A surface made largely of loops, where prolines and a valine lie among charged side chains, poses a mixed chemical problem: a binder has to cover the nonpolar patches while leaving the nearby polar groups with partners or with water. The site considered here belongs to bacterial 2-C-methyl-D-erythritol 2,4-cyclodiphosphate synthase, and the binder is a 63-residue minibinder.

Target sequence: MSTSLRIGHGFDTHRLEPGDGVTLGGVFIECPYRIVAHSDGDVLIHALCDALLGAIGGGDIGRLFPDSDPQYKGIDSRRLLAEVMRRIGDAGYGVVNADLSLIAQVPRVAPHVEAMRTALADALGIGRDRVNVKATTNEGMDAIGSREGLAAHAVVLLHGG

Starting binder sequence: GREELLREFERVLAEYVRLLRKKGASEREIREEAARPRKFLAENPDFPDDAILMVENRIKKLQ

Co-folded model of the target and the binder:
Amino acid sequence: MSTSLRIGHGFDTHRLEPGDGVTLGGVFIECPYRIVAHSDGDVLIHALCDALLGAIGGGDIGRLFPDSDPQYKGIDSRRLLAEVMRRIGDAGYGVVNADLSLIAQVPRVAPHVEAMRTALADALGIGRDRVNVKATTNEGMDAIGSREGLAAHAVVLLHGG
Amino acid sequence: GREELLREFERVLAEYVRLLRKKGASEREIREEAARPRKFLAENPDFPDDAILMVENRIKKLQ
Repeated sequence: MSTSLRIGHGFDTHRLEPGDGVTLGGVFIECPYRIVAHSDGDVLIHALCDALLGAIGGGDIGRLFPDSDPQYKGIDSRRLLAEVMRRIGDAGYGVVNADLSLIAQVPRVAPHVEAMRTALADALGIGRDRVNVKATTNEGMDAIGSREGLAAHAVVLLHGG
Repeated sequence: GREELLREFERVLAEYVRLLRKKGASEREIREEAARPRKFLAENPDFPDDAILMVENRIKKLQ
């Protein structure tokens, strides 16, 4: 009974450089930056993947999708999430809910949160009301405040069996 | 100040529009391209400097 529930937490961060936009939570947002990453750099999805893997004791996204593997260059991170979800299912688990936080000075994500919730809920196979996405700035402080990077946290609850 | 940055944004956007027209963009394409930085500024009203940078990046690609 009590072993049917698992929590996982993920954290990810990426550098920003001048560019034409960022992909966050499966949604492309036009802005004067790009994320520096081997994939599309979707920091919300990456944190979510790490949370999911953490919940099953399955390592982290870097182990499954190494930067040295050219098949992942430029890949849509939703495809990485789909593979992680296959592994969650194979381990006998399903997702109860997910809660994500973005820490970014720019772009503001409030206008895009509903689209992100829909994309993430679809990928997780759960209702939209079980996915939350929220954001905060770093108040202009440090590397995030100066637009040098952004970060994300994700927490998931799984149930098994 | 903010007023200065908003005037600079409009100046830089007008230059972008001029360059697009010079390169043969249609009036529809010009409206769509000008709408993108304006949408960004509307969504990010506290960051007109980033809106200016967005337009500057696009001008740089045309040159």

All structures and binding effects described here come from computation rather than measurement. Each trial mutates the running best, initially the starting design, and is compared with it. Residues belong to the binder unless marked as the target's.

Trial 1. What does E43D/D50G/K61L, spanning helices 2 and 3, do to binding?

Prediction: Binding is weaker, so the starting design stays. The shorter D43 still meets target P111 but loses the hydrogen bond to target H112. G50 gives up a hydrogen bond to target Y33 and a salt bridge to target R147, and L61 cannot pair with target D20. F47 gains contact with target R147. Any of the losses could be responsible.

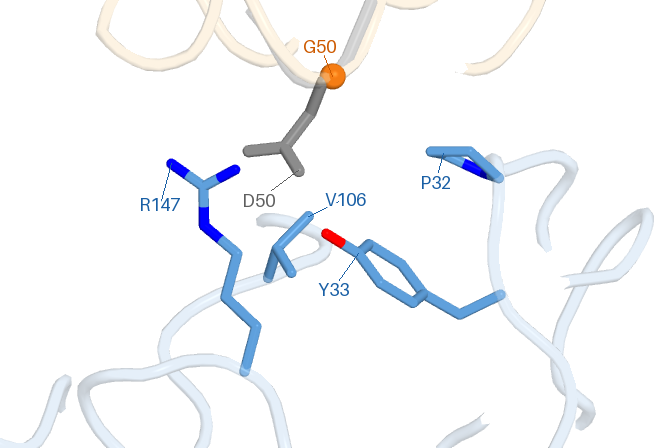
D50G near target P32, Y33, V106 and R147, with the old side chain gray, the new residue orange and target residues blue. Each close-up shows one of several predicted models, with close polar atoms joined by dashes; the text goes by what most predictions agree on, which may be fewer bonds.

Trial 2. How does N44A, in the loop between those helices, fare?

Prediction: Binding weakens, and the mutation is dropped. N44 lies against target R108 and hydrogen-bonds to its backbone, whereas alanine has no polar side chain and only grazes it. The bond from E43 to target H112 also disappears, suggesting that N44 helps position its neighbor.

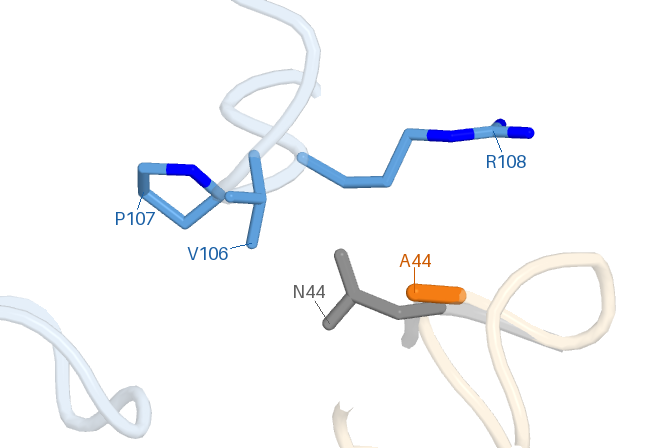
N44A beside target V106, P107 and R108.

Trial 3. What follows from R36Y/D50E/M54Y, in helices 2 and 3?

Prediction: Binding is much weaker, and the starting design remains. Beforehand, R36 pairs with target E30, D50 engages target Y33 and R147, and M54 rests on target P32. The variant cannot be placed reliably, so its contacts are unknown and no single mutation can be blamed.

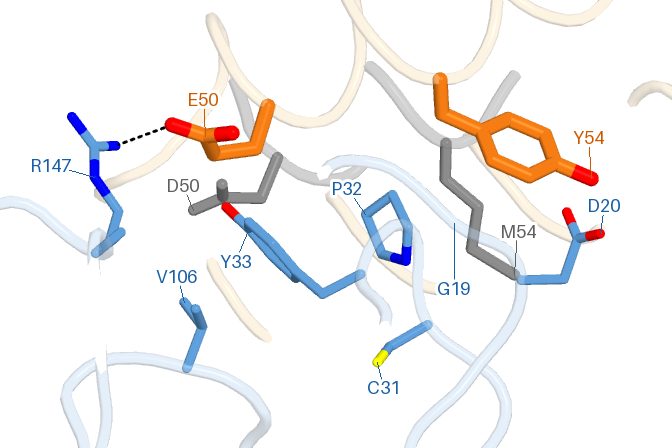
D50E and M54Y with target residues including P32, Y33 and R147.

Trial 4. How does E43A/N44D/P45F, where helix 2 runs into the loop, compare?

Prediction: Much weaker binding rules this set out. It alters the residues that hydrogen-bond to target H112 and R108, and removes a proline that may restrain the loop. The resulting binding arrangement is too uncertain to show which change matters.

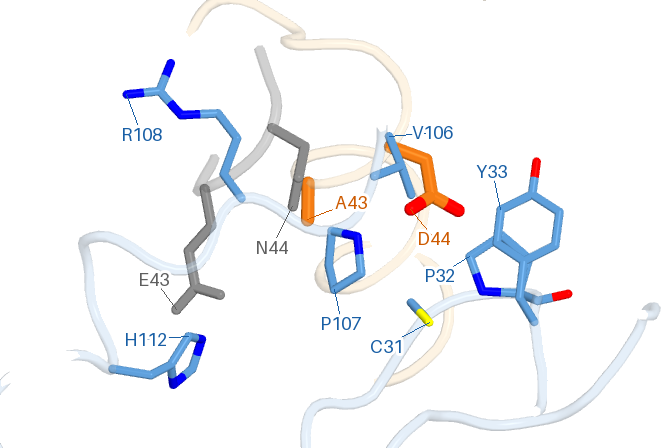
N44D and E43A, overlaid on the earlier design's pose, near target P107, R108 and H112.

Trial 5. What happens with the charge reversal E56R in helix 3?

Prediction: Binding is stronger, and E56R enters the running best. Neither side chain keeps a contact with the target, but D46 gains a salt bridge to target R108. The benefit may be indirect, perhaps through the binder's charge distribution.

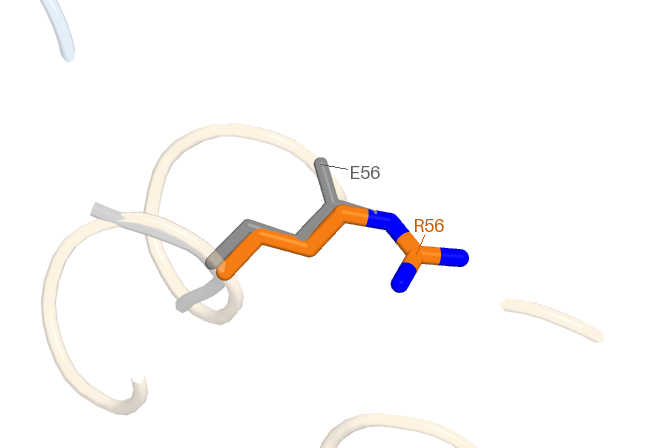
E56R, with no target residue close enough to be drawn.

Trial 6. Does R36K, in helix 2, change binding?

Prediction: Binding is about the same, so R36 stays. Lysine preserves the positive charge and the salt bridge to target E30. Elsewhere, M54 gains contact with target C31, while D46 parts from target R108 and D50 from target V106.

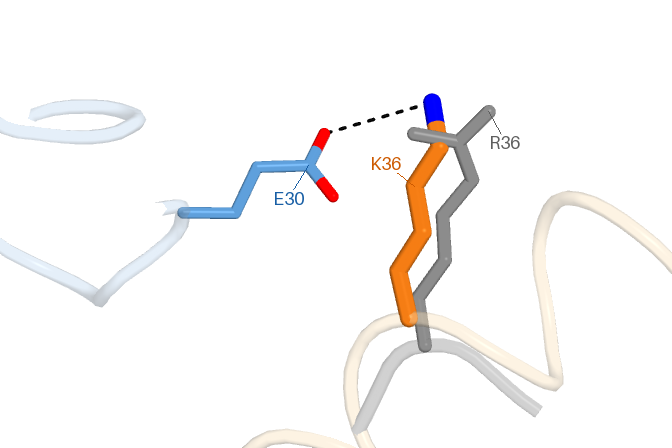
R36K beside target E30.

Trial 7. What about K61R, near the end of helix 3?

Prediction: There is no real change in binding, and K61 is retained. Either side chain forms the salt bridge to target D20, which suggests that the shape of the charged group matters little here.

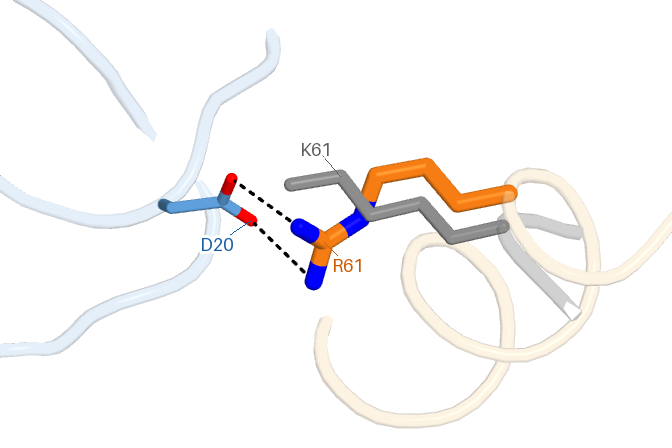
K61R beside target D20.

Trial 8. How does binding respond to K39R in helix 2?

Prediction: Binding holds roughly level, leaving the running best as it is. K39 only brushes target H112, while R39 makes a salt bridge to target E30. However, D46 loses its bridge to target R108, and target E30 already has binder partners, so another may add little.

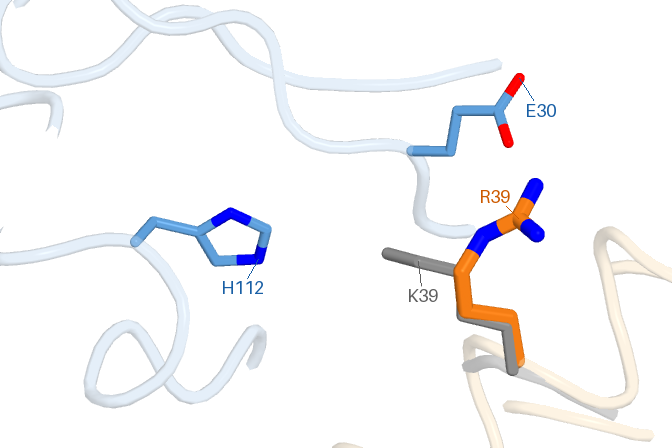
K39R with target E30 and H112.

Trial 9. What is the effect of N44Q in the loop?

Prediction: Binding becomes much weaker, so N44 stays. Glutamine keeps the hydrogen bond to the backbone of target R108 and adds contact with target P107. Yet E43 loses target H112, D46 loses target R108, and F47 loses target Q105. The extra methylene probably displaces the surrounding loop.

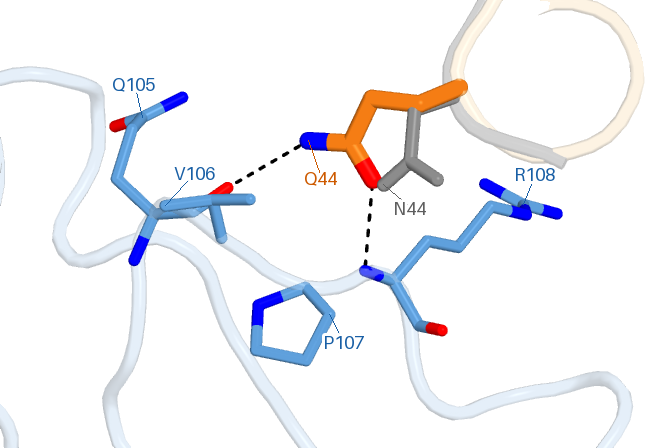
N44Q among target Q105, V106, P107 and R108.

Trial 10. What does N57L do in helix 3?

Prediction: Stronger binding carries N57L into the running best. N57 hydrogen-bonds to the backbone of target P32 in the starting design, but by this stage it only skims target G19 and P32. Leucine settles against target P18 and P32, whose nonpolar rings plausibly suit a hydrocarbon better than an amide.

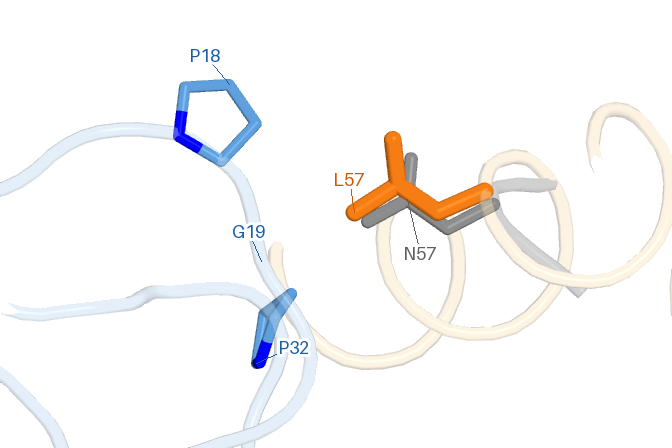
N57L with target P18, G19 and P32.

Trial 11. How does L53M, one helical turn away, compare?

Prediction: Binding is essentially unchanged, and L53 remains. Both hydrophobic side chains cover target P32 and Y33, so this patch seems to accept a branched or an unbranched chain. D50 gains contact with target P32 without evident benefit.

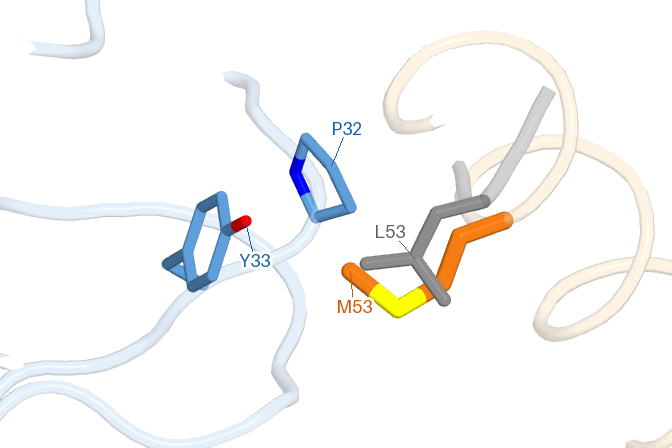
L53M beside target P32 and Y33.

Trial 12. What comes of adding a hydroxyl in the loop with F47Y?

Prediction: Binding stays about level, and the running best is unaltered. Tyrosine adds a hydrogen bond to target Q105 and trades contact with target V106 for target R147. E43 gains a backbone hydrogen bond with target R108 and D50 meets target P32, but D46 loses its bridge to target R108. The gains and losses may cancel.

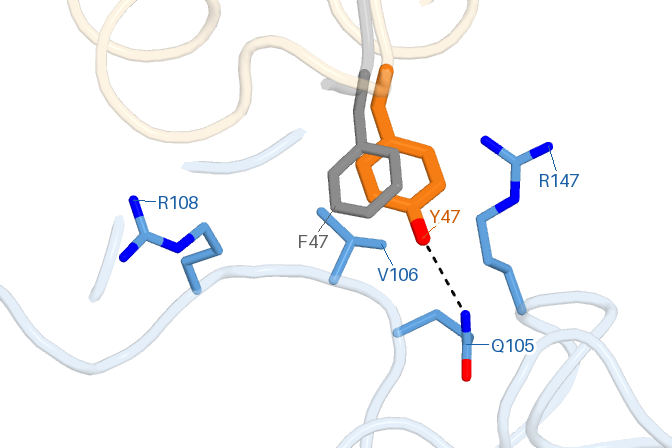
F47Y with target Q105, V106, R108 and R147.

Trial 13. What does the combination F47Y/L53M/R58K, in the loop and helix 3, give?

Prediction: Binding is stronger, and all three mutations join the running best. Y47 hydrogen-bonds to target Q105 and leans on target R147, M53 covers target P32 and Y33, and K58 keeps arginine's salt bridge to target E30. D50 again reaches target P32. F47Y and L53M are each neutral alone, so the gain could come from R58K or from the combination; the contacts do not settle which.

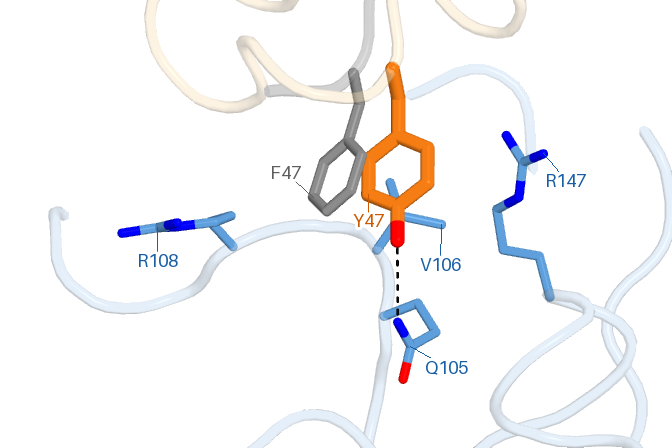
F47Y in the combined variant, near target Q105, V106, R108 and R147.

Trial 14. How does the loop mutation N44D fare by itself?

Prediction: Binding is much weaker, and the mutation is discarded. Aspartate still bonds to the backbone of target R108 and adds contact with target P107, but E43 loses its hydrogen bond to target H112. Because size hardly changes, the likely cause is the lost amide donor or the extra negative charge near E43 and D46.

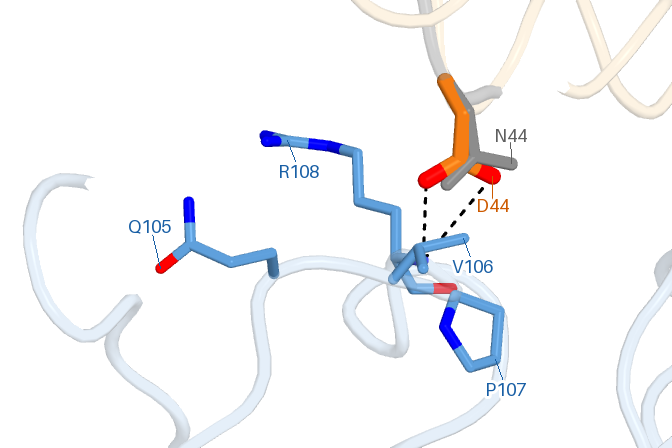
N44D among target Q105, V106, P107 and R108.

Trial 15. What results from M53Y/M54Y/K61R along helix 3?

Prediction: Binding comes out weaker, so none is kept. Y53 still covers target P32 and Y33, Y54 holds target P32 while exchanging target E30 for C31, and R61 pairs with target D20. Y47 shifts from target R147 to V106, D49 loses a salt bridge to target R147, and D50 leaves target P32. Since K61R is neutral in an earlier background, the bulky rings are the likelier cause.

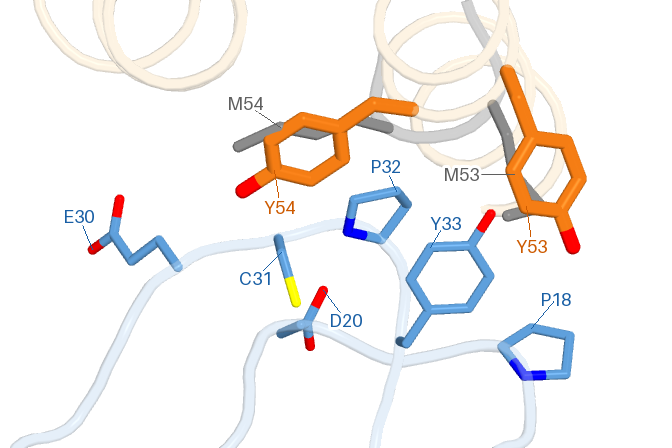
M54Y and M53Y with target residues including E30, C31, P32 and Y33.

Trial 16. What does R36F do in helix 2?

Prediction: Binding is far weaker, and R36 stays. In this running best, arginine lies against target E30 without a salt bridge. Phenylalanine does likewise, but E43 loses its bond to target H112. Given the earlier tolerance of lysine, a positive charge probably suits this acidic neighbor better than a nonpolar ring does.

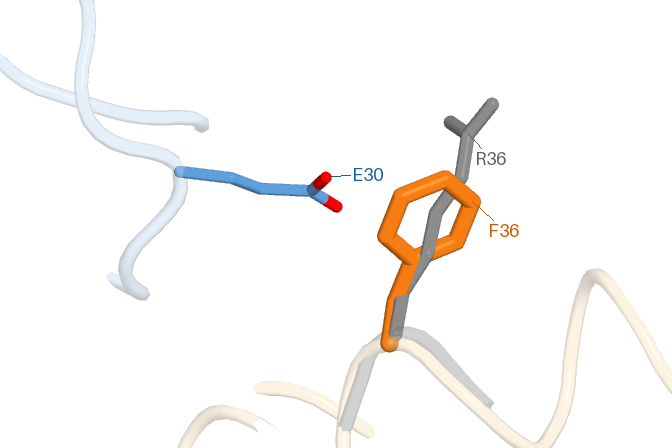
R36F beside target E30.

Trial 17. How does E43L/D50N/K58H, across helices 2 and 3, affect binding?

Prediction: Much weaker binding leaves the running best in place. Leucine cannot reproduce the side-chain hydrogen bond to target H112, asparagine lacks the charge that pairs with target R147, and mostly neutral histidine is a poorer match for target E30. These remain possible explanations, because the modelled variant has no dependable position on the target.

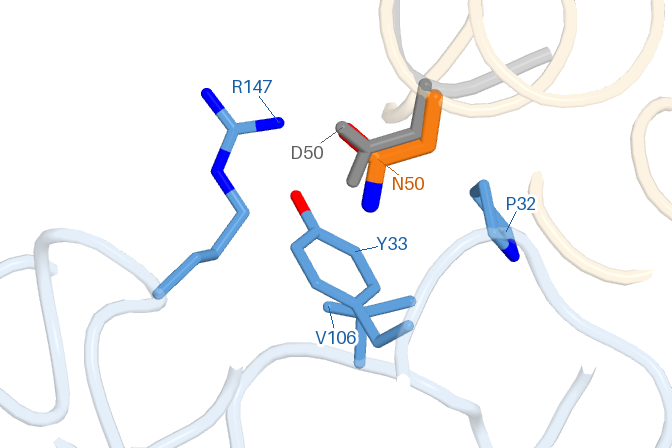
D50N, overlaid on the earlier design's pose, near target P32, Y33, V106 and R147.

Trial 18. What happens with N44L in the loop?

Prediction: Binding is much weaker, so asparagine is retained. Leucine contacts target V106 and P107 but gives up the bond to the backbone of target R108. E43 moves from target P111 and H112 to target R108, and D50 loses target P32. Nonpolar contact apparently cannot replace the geometry that asparagine provides.

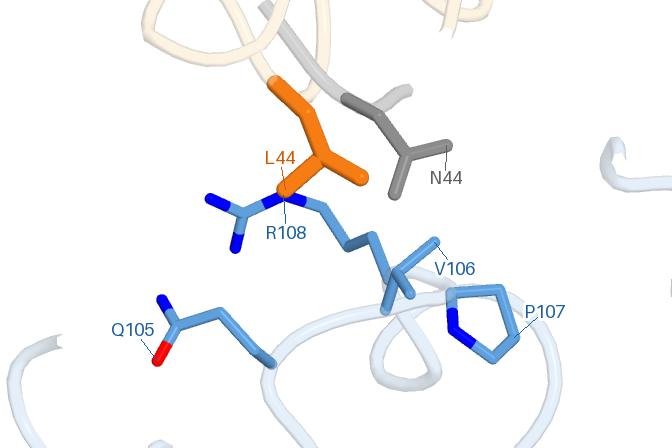
N44L among target Q105, V106, P107 and R108.

The best design overall comes from trial 13 and carries F47Y/L53M/E56R/N57L/R58K. Its predicted binding is much stronger than that of the starting design, and its interface is modelled with confidence.

Final binder sequence: GREELLREFERVLAEYVRLLRKKGASEREIREEAARPRKFLAENPDYPDDAIMMVRLKIKKLQ

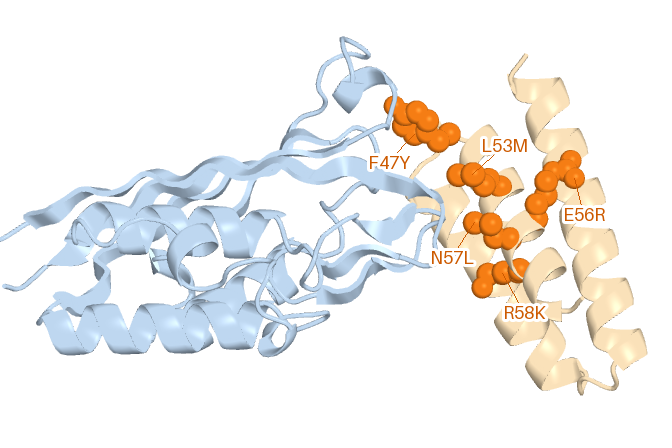
The whole final complex, with the target pale blue, the binder pale orange and side chains that differ from the start as orange spheres.

The predictions favor a hydrophobic center around target P32, built from F40, M53, M54 and L57, with F40 extending to target V106 and L57 to target P18. Around it, they favor complementary charges: R36 and K58 by target E30, lysine or arginine at 61 by target D20, and D49 and D50 by target R147. Position 47 accepts phenylalanine or tyrosine against target Q105, and arginine is preferred to glutamate at 56 despite making no lasting contact.

The most exacting position tested is 44, where asparagine bonds to the backbone of target R108. Every single replacement tried there weakens predicted binding and breaks the bond from E43 to target H112. The predictions therefore favor keeping E43 and N44 together, and avoiding an aromatic ring at 36, paired tyrosines at 53 and 54, or the removal of several polar partnerships at once.